# Side-chain replacements in an antibody Fv modelled against a cytochrome c domain

A phenylalanine between the two cysteines of a CXXCH sequence, the classic heme-attachment motif, was the most distinctive residue of the site examined here. The target was a cytochrome c domain-containing protein from Gammaproteobacteria, possibly a single domain of it, and the binder was an antibody Fv. All structures were computed, and each statement about binding is a prediction drawn from a modelled interface, with nothing measured.

Target sequence: MIEGIEMKKYIGLLAVASMAVMNTAQAAGNIETGRALSTQCSFCHGTYGMSSSEQFPNIAGQKESYLVTQLKKYKSGDRADVTMAAIVGPLNDQNIEDLAAYFAANSTVASYDFATETLLIPYLGIGDSMFQVELKLSSPDPLTFTVSGVQER

Starting Fv: VH: QVQLVQSGAEVKKPGSSVKVSCKASGGTISNYLISWVRQAPGQGLEWMGGIFPIAGITNYAQKFQGRVTITADESTSTAYMELSSLRSEDTAVYYCARYNLFYGLDEMIVVWGQGTMVTVSS VL: QSVLTQPPSVSGAPGQRVTISCTGGNSYIGFGYELHWYQQLPGAAPKLLIYGNDKRASGVPDRFSGSQSGTSASLAITGLQADDEADYYCQSLDLDTRRIFFGGGTQLTVL

Predicted complex (target, then binder):
Amino acid sequence: MIEGIEMKKYIGLLAVASMAVMNTAQAAGNIETGRALSTQCSFCHGTYGMSSSEQFPNIAGQKESYLVTQLKKYKSGDRADVTMAAIVGPLNDQNIEDLAAYFAANSTVASYDFATETLLIPYLGIGDSMFQVELKLSSPDPLTFTVSGVQER
Amino acid sequence: QVQLVQSGAEVKKPGSSVKVSCKASGGTISNYLISWVRQAPGQGLEWMGGIFPIAGITNYAQKFQGRVTITADESTSTAYMELSSLRSEDTAVYYCARYNLFYGLDEMIVVWGQGTMVTVSS
Amino acid sequence: QSVLTQPPSVSGAPGQRVTISCTGGNSYIGFGYELHWYQQLPGAAPKLLIYGNDKRASGVPDRFSGSQSGTSASLAITGLQADDEADYYCQSLDLDTRRIFFGGGTQLTVL
Repeated sequence: MIEGIEMKKYIGLLAVASMAVMNTAQAAGNIETGRALSTQCSFCHGTYGMSSSEQFPNIAGQKESYLVTQLKKYKSGDRADVTMAAIVGPLNDQNIEDLAAYFAANSTVASYDFATETLLIPYLGIGDSMFQVELKLSSPDPLTFTVSGVQER
Repeated sequence: QVQLVQSGAEVKKPGSSVKVSCKASGGTISNYLISWVRQAPGQGLEWMGGIFPIAGITNYAQKFQGRVTITADESTSTAYMELSSLRSEDTAVYYCARYNLFYGLDEMIVVWGQGTMVTVSS
Repeated sequence: QSVLTQPPSVSGAPGQRVTISCTGGNSYIGFGYELHWYQQLPGAAPKLLIYGNDKRASGVPDRFSGSQSGTSASLAITGLQADDEADYYCQSLDLDTRRIFFGGGTQLTVL
């Protein structure tokens, strides 16, 4: 691990923020459980929800409530698709919430957290490797960032 | 339960092709991964390729790209593997195997066919 | 040559513990891959033992266990029995490319 920063630390920050915002009548989505369940989704949509195929869309970083709604629609048949209906059919509501939490937390878009003054670049390609990079704001004028974390994906 | 029943043994000449069938008796193949794995005499298992019919996915091992064609007929629950330009090194037992995708919640179940001996000789 | 390396053979006496390693160099094992173990008795098709790194298939005794750390995986067999004499294969599924890789296999001899 470059600069001693762990992937778990950044996933943990996203997970904590996601869980803190969730307020539903059912249990909030659990990212670690969603990750454990994600294998069957990843076969088509890629390991982090980053599809390598034009046949299957990226689902990484989509809004959690949208993912919940769409998975429920595939299960009920309100959104028709034979393949997705077969994949989602065995899932209960908690499974759907857990998967949605996991994939929503896998943002592909760089984001800035004003409270921590940290820029997160979730996917940065260098050669054959993919990295998650965290940059800490060091000056607003001139705008300057210091690398505060690097983790290979 | 489900059985995978493969077509019978074949003796082939170099340069020809072989097409092995794999029928799921008592089940379906549409929402399952169907893999083809061969084993030369005294050798290990070698994955050739596979198909996930409901999603329209077919993948091949790099070694066999261009020589192998894997197809499925969902209406008869039958998968096929065709290997062309046969050589003596292709002499092996050819297996099909059916895998469920949903083992994150359920138990993974792999069903193997009985194997099909293909002998390539002059 | 297989991208998953297994020792060609291992041996043990009845009642002992043996382990079979499976290594992928810098890849093929870990997140983004599913790792499974198969037993192949002489003259038979392979049989699933362990799936998803550490989960036992139905009917597999709890003396069989799997583990994974980094780019290595291990199959452990405790209370070794004569009937355990077989070939053992690790198998990786790359979830992104949908390609499957078998290890070279390990012949277990029970002395």

Residues are numbered sequentially along each chain, without an antibody numbering scheme. Fv residues are marked heavy-chain or light-chain, and residues they contact belong to the target. The phenylalanine in the motif is target F43. Each mutant was built from and compared with the current lead, initially the starting Fv.

## 1. Heavy-chain G104Y/light-chain L93Q

Heavy-chain G104, in CDR-H3, grazed target L37 and Q40, while light-chain L93, in CDR-L3, rested against F43. Relative to the current lead, the G104Y/L93Q mutant was predicted to bind far worse, and it was discarded. No reliable binding geometry emerged. A tyrosine may not have fitted in the space left by glycine, or glutamine may have been too polar beside the phenyl ring; the two effects could not be separated.

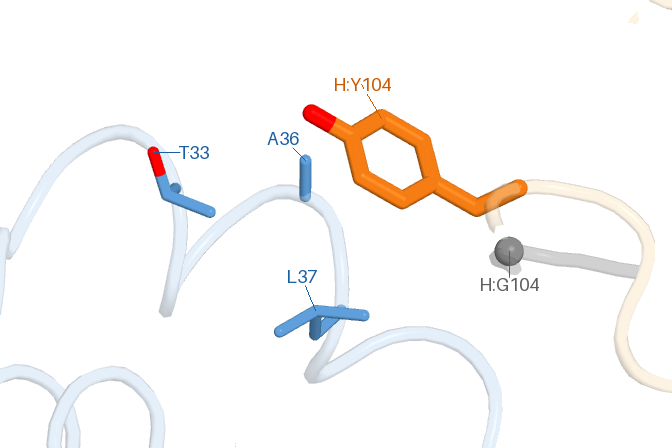
Heavy-chain G104Y near target T33, A36 and L37, with the old side chain in gray, the new one in orange and target residues in blue. Each close-up shows one of several predicted models, with close polar atoms joined by dashes; the text goes by what most predictions agree on, which may be fewer bonds.

## 2. Heavy-chain F52M

Heavy-chain F52, in CDR-H2, lay against target F43. Introduced into this binder, F52M was a predicted setback for binding and was not kept. The methionine still reached F43, and light-chain D96 gained contact with G46. However, heavy-chain I57 lost F43, light-chain L95 lost T39, and light-chain R98 lost its hydrogen bond to the C44 backbone. In this background, the rigid ring may have helped to seat the surrounding loops.

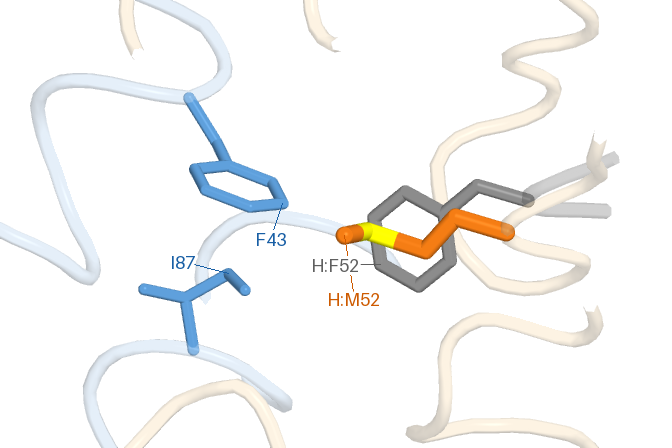
Heavy-chain F52M with target F43 and I87.

## 3. Heavy-chain F52E/light-chain G32L

Heavy-chain F52, the partner of target F43, was changed together with light-chain G32, a CDR-L1 residue that only brushed T47. Our calculations indicated that F52E/G32L strongly disfavored complex formation, so the lead was unchanged. The mutant could not be placed on the target with any certainty. Burying a carboxylate against a phenyl ring is generally costly, but crowding by the added leucine was also a possible cause.

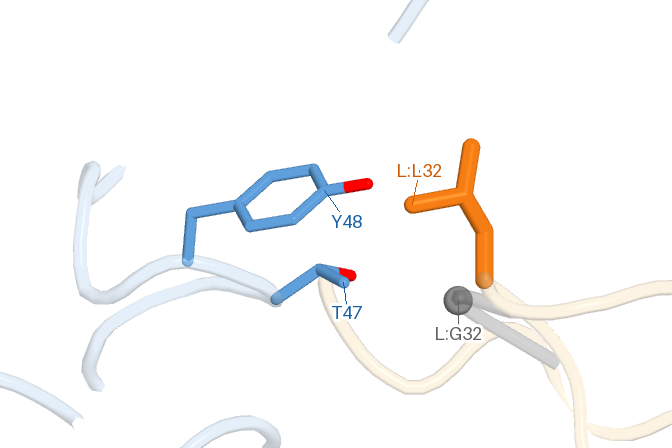
Light-chain G32L beside target T47 and Y48, with the mutant superimposed on the earlier design's pose.

## 4. Heavy-chain L105I/light-chain F31V

Heavy-chain L105 contacted target L37, L91 and N95, and light-chain F31 lay across R35, T47 and Y48. Following L105I/F31V, the binder was expected to bind about as strongly as before, and neither replacement was adopted. The isoleucine retained L37 and L91. The valine kept only Y48 but formed a backbone hydrogen bond to Q151. Elsewhere, heavy-chain F52 gained I87, while the light-chain E34 hydrogen bond and L95 contact with T39 disappeared. Gains and losses apparently balanced.

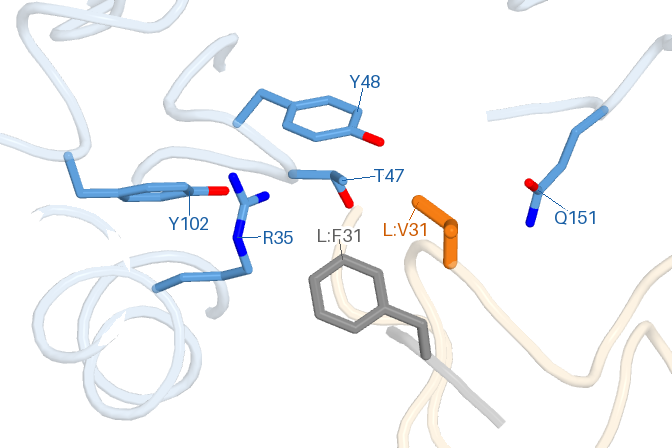
Light-chain F31V with target R35, T47, Y48, Y102 and Q151.

## 5. Heavy-chain L33N/light-chain L93S

Both leucines bordered target F43: heavy-chain L33, in CDR-H1, touched it lightly, and light-chain L93 packed against it. The L33N/L93S mutant was predicted to bind much more poorly than the current lead and was dropped. Modelling gave no dependable complex. Together the replacements put small polar groups where nonpolar carbon had flanked the ring, a plausible cause, although their individual shares were unknown.

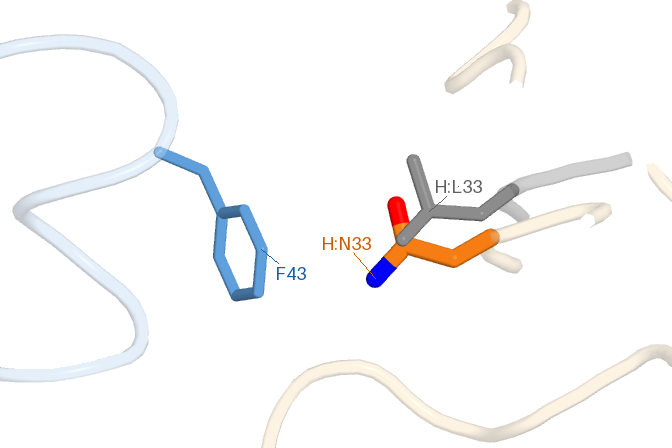
Heavy-chain L33N next to target F43.

## 6. Heavy-chain I109P

Heavy-chain I109, late in CDR-H3, had no persistent contact with the target. I109P was a predicted improvement for binding, and this mutant became the current lead. The proline also stayed clear of the target, yet the interface shifted. Heavy-chain N31 now packed against A86 and formed hydrogen bonds from its own backbone to Q40 and to the backbone of A86. Contacts of heavy-chain I54 with V82, light-chain F31 with R35 and light-chain L95 with T39 were lost. Because proline restricts backbone rotation, it may have acted indirectly by shaping CDR-H3.

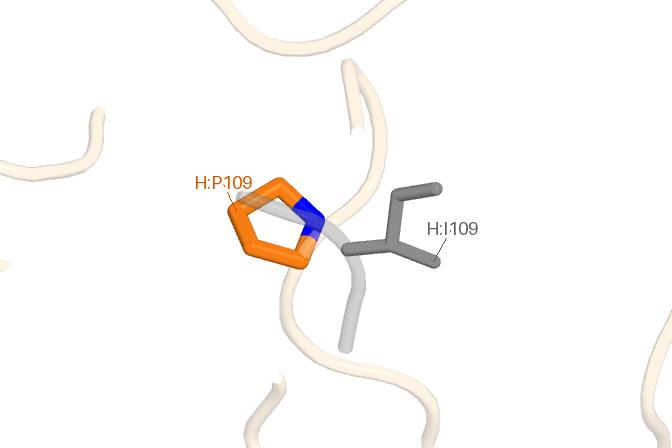
Heavy-chain I109P, with the previous binder superimposed on the new pose and no target residue near enough to draw.

## 7. Heavy-chain N31T/A55P

Heavy-chain N31 engaged target Q40 and A86 as just described, whereas heavy-chain A55, in CDR-H2, only skimmed C44 and T83. The calculations indicated that N31T/A55P favored complex formation, and both replacements were carried forward with I109P. The threonine kept the backbone hydrogen bond to Q40 and gave up the bond to A86, but packed against both A86 and I87. The proline settled against T83.

Heavy-chain Y103 also gained packing and a backbone-to-backbone hydrogen bond with A36. Heavy-chain F52 and I54 lost I87, and I54 lost its backbone bond to T83. Compact, partly nonpolar side chains may have suited the helical surface from T83 to I87, but the gain could be assigned only to the pair.

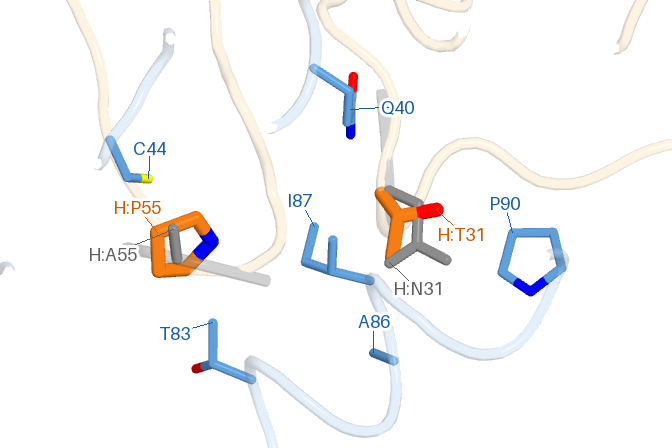
Heavy-chain N31T/A55P with target Q40, C44, T83, A86, I87 and P90.

## 8. Light-chain R98W

Light-chain R98, in CDR-L3, lay along target F43 and donated a hydrogen bond to its backbone. After R98W, predicted binding was about as strong as before, and the arginine was retained. Tryptophan preserved the packing without the hydrogen bond. Light-chain L95 gained a backbone bond to S42, and heavy-chain F52 lost contact with Q40. Either long side chain seemed able to cover this edge of F43.

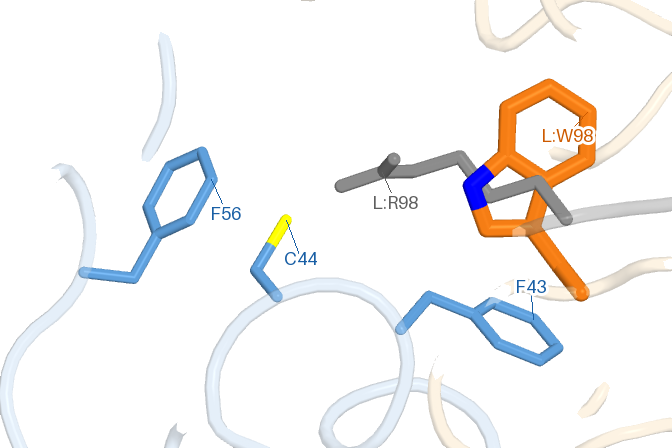
Light-chain R98W with target F43, C44 and F56.

## 9. Heavy-chain L101R/light-chain S27T

Heavy-chain L101 packed against target T39 and Q40 and shared a main-chain hydrogen bond with Q40. Light-chain S27 made no lasting contact. Compared with the current lead, L101R/S27T was predicted to bind far worse and was rejected. The arginine kept only the packing with Q40, and the threonine remained off the target. Heavy-chain F102 lost I87, and heavy-chain Y103 lost both its packing and its bond with A36. This pattern suggested that a long, charged side chain had unseated CDR-H3, though S27T was not tested separately.

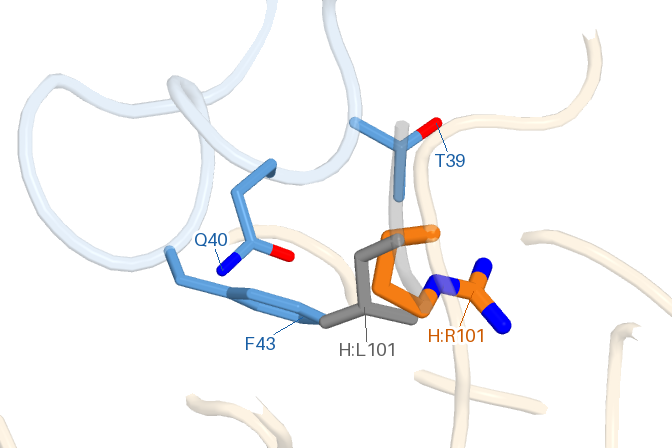
Heavy-chain L101R with target T39, Q40 and F43.

## 10. Light-chain L95Q

Light-chain L95 made only glancing contact with target T39, S42, F43 and T47. In this binder, L95Q was computed to be a roughly neutral change, and the lead stood. The glutamine formed a hydrogen bond to S42 through its backbone, an interaction that did not require that particular side chain. The loosely packed leucine had probably contributed little.

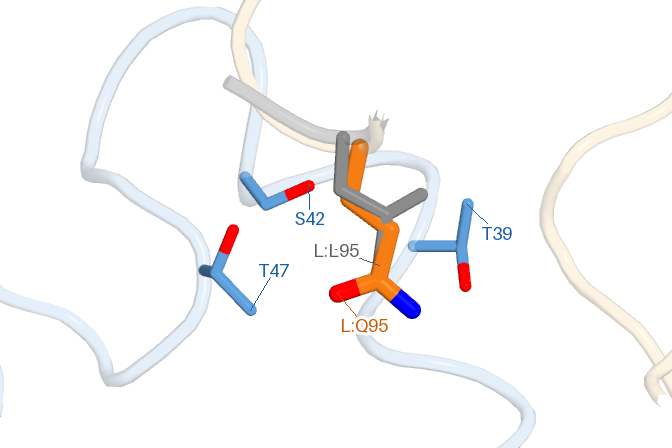
Light-chain L95Q near target T39, S42 and T47, with the previous binder superimposed on the new pose.

## 11. Heavy-chain Y103R/light-chain F31L

Heavy-chain Y103 covered target A36 and T39 and was bonded backbone to backbone with A36. Light-chain F31 now contacted T47, Y48 and M130. Our calculations indicated that Y103R/F31L heavily disfavored the complex, and it was not kept. The arginine touched only A36, without the hydrogen bond, and the leucine touched only Y48. Both aromatic surfaces were removed at once, but the earlier tolerance of valine at light-chain position 31 pointed tentatively toward the heavy-chain replacement.

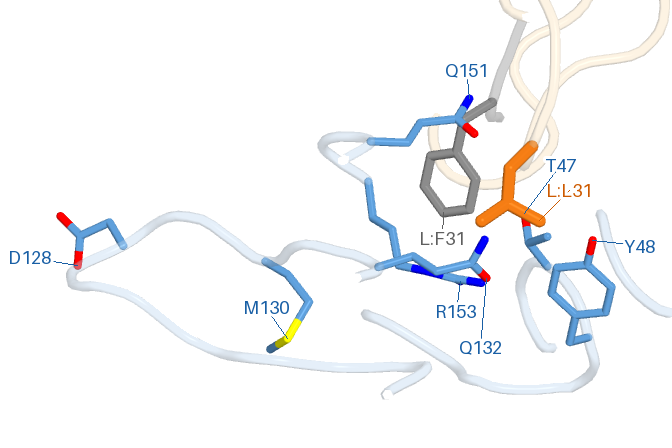
Light-chain F31L with surrounding target residues, including T47, Y48, M130 and R153.

## 12. Heavy-chain I54H/light-chain S27N

Heavy-chain I54 rested on target T83 and A86, and light-chain S27 lay away from the interface. With I54H/S27N, the Fv was expected to bind about as strongly as before, so neither replacement was retained. The histidine kept both contacts, reached V82 and formed a hydrogen bond to T83, while the asparagine made no stable contact. Heavy-chain F52 lost Q40. The new bond may merely have repaid the cost of removing water from a polar ring.

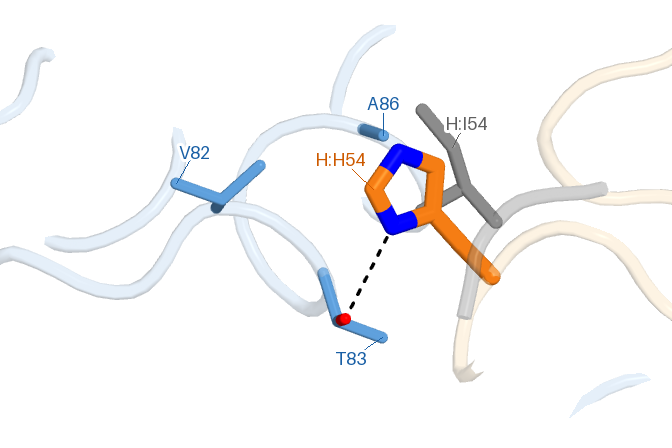
Heavy-chain I54H with target V82, T83 and A86.

## 13. Heavy-chain F52M/light-chain E34D

Heavy-chain F52 contacted target Q40 and F43, while light-chain E34, in CDR-L1, packed against T39 and formed a hydrogen bond to it. Relative to the current lead, F52M/E34D was predicted to bind better, and it became the new lead. The methionine contacted F43 alone. The shorter aspartate kept the bond to T39 and added a salt bridge with R35. Heavy-chain P55 gained F56, heavy-chain I57 gained F43, and heavy-chain Y103 added a main-chain bond with L37; light-chain F31 lost T47.

Since F52M alone had been unfavorable, the salt bridge was an attractive explanation. However, the background had changed since then, and methionine may have fitted the shifted interface better. Neither replacement could be credited alone.

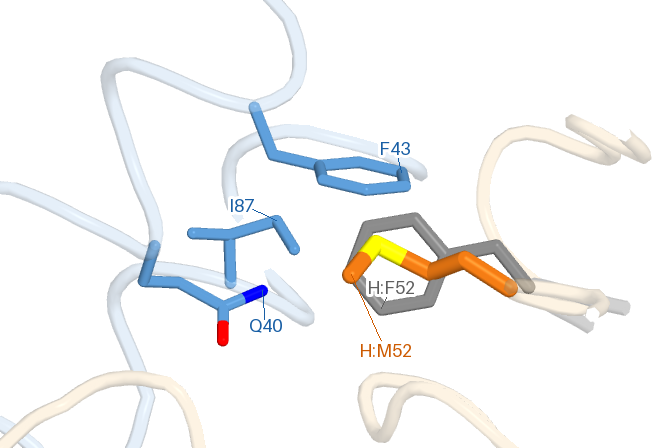
Heavy-chain F52M with target Q40, F43 and I87.

## 14. Heavy-chain Y103P/light-chain L93F

Heavy-chain Y103 packed against target A36 and T39 and made main-chain hydrogen bonds with A36 and L37. Light-chain L93 by now only grazed T39. Y103P/L93F was a large predicted setback and was discarded. The phenylalanine reached F43, but the proline barely met A36, and the hydrogen bonds were gone. Proline lacks both an amide hydrogen and tyrosine's broad surface. As with arginine at this position, loss of the backbone pairing offered a likely explanation, although L93F could have contributed.

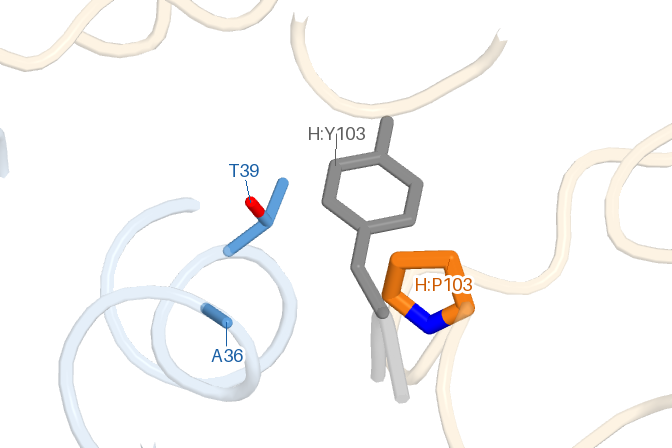
Heavy-chain Y103P with target A36 and T39.

## 15. Heavy-chain F102Y/light-chain F31L

Heavy-chain F102 sat among target L37, Q40, I87, P90 and L91, whereas light-chain F31 now touched only R153. The calculations indicated that F102Y/F31L was about neutral toward complex formation, and the lead was unchanged. The tyrosine kept most of the packing, exchanging that with I87 for a hydrogen bond to its backbone. The leucine had no consistent contact. Light-chain Y28, Y33 and L93 gained E152, R35 and F43, respectively. The largely nonpolar pocket apparently accepted either ring, and the tolerance of F31L here added to the suspicion that Y103R had caused the earlier loss.

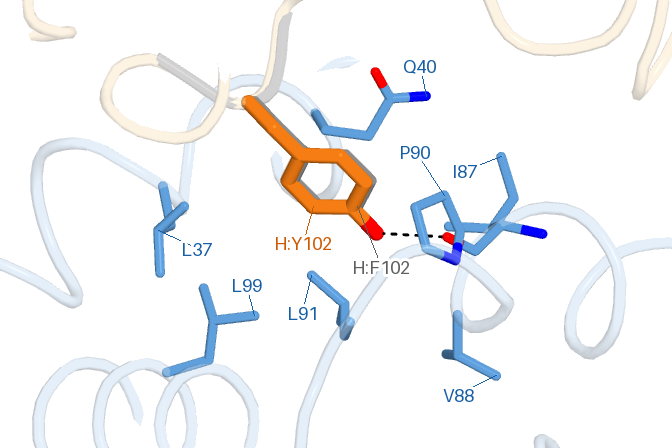
Heavy-chain F102Y among target L37, Q40, I87, V88, P90, L91 and L99.

## 16. Light-chain L95S

In the current lead, light-chain L95 packed against target T39, S42 and F43. Following L95S, modelled binding remained about as strong as before, and the leucine was kept. The serine contacted only S42, and heavy-chain P55 lost F56. Together with L95Q, this suggested that the position depended little on side-chain size or polarity.

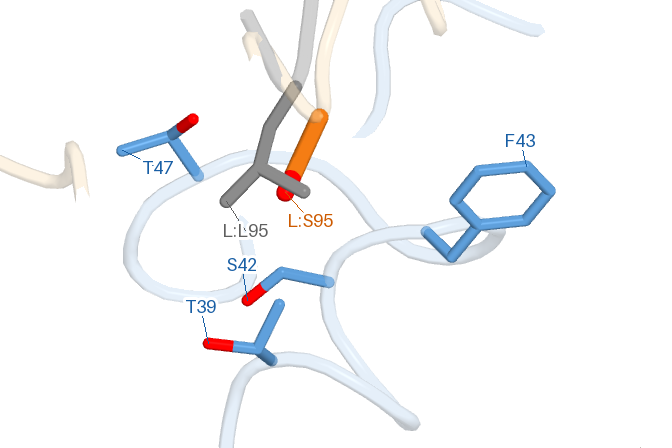
Light-chain L95S with target T39, S42, F43 and T47.

## Final design and preferences of the site

The best design was mutant 13, carrying heavy-chain N31T/F52M/A55P/I109P and light-chain E34D. It was predicted to bind far better than the starting Fv, with a well-defined modelled interface.

Final Fv: VH: QVQLVQSGAEVKKPGSSVKVSCKASGGTISTYLISWVRQAPGQGLEWMGGIMPIPGITNYAQKFQGRVTITADESTSTAYMELSSLRSEDTAVYYCARYNLFYGLDEMPVVWGQGTMVTVSS VL: QSVLTQPPSVSGAPGQRVTISCTGGNSYIGFGYDLHWYQQLPGAAPKLLIYGNDKRASGVPDRFSGSQSGTSASLAITGLQADDEADYYCQSLDLDTRRIFFGGGTQLTVL

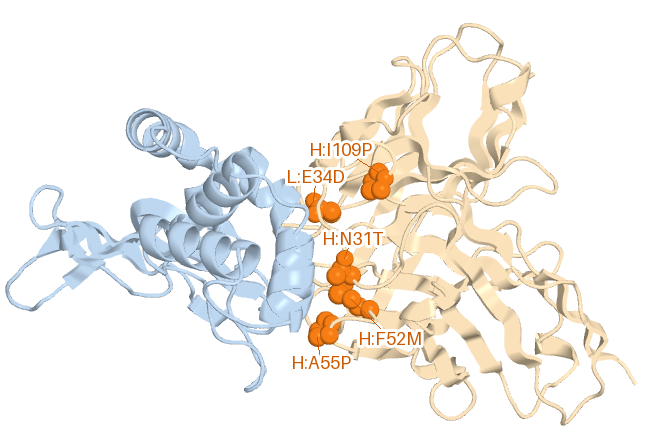
The whole final complex, with the target in pale blue, the binder in pale orange and side chains that differ from the start as orange spheres.

The predictions favored a mostly nonpolar enclosure for target F43, supplied by heavy-chain L33, M52, I57 and L101, with light-chain L95 and R98 at its edge. They also favored CDR-H3 lying closely along the target helix from A36 to Q40. There, heavy-chain L101 and Y103 provided packing and backbone hydrogen bonds, and an aromatic ring at heavy-chain position 102 occupied the pocket bounded by L37, I87, P90 and L91.

Around this core, the favored design placed compact heavy-chain T31 against A86 and I87, heavy-chain P55 against C44 and F56, and a short acid, light-chain D34, between R35 and T39. Heavy-chain P109, the only replacement that improved predicted binding on its own, probably worked through loop shape. Heavy-chain positions 54 and 105 and light-chain positions 31, 95 and 98 accepted alternatives without a predicted gain.

The predictions argued against charged or small polar replacements at heavy-chain positions 33 and 52 beside F43, arginine at heavy-chain 101 or 103, proline at heavy-chain 103, and bulky replacements of heavy-chain G104 or light-chain G32. Every mutant altering light-chain L93 also fared much worse. All of these cautions came from paired replacements, so they identified combinations to avoid more firmly than individual residues.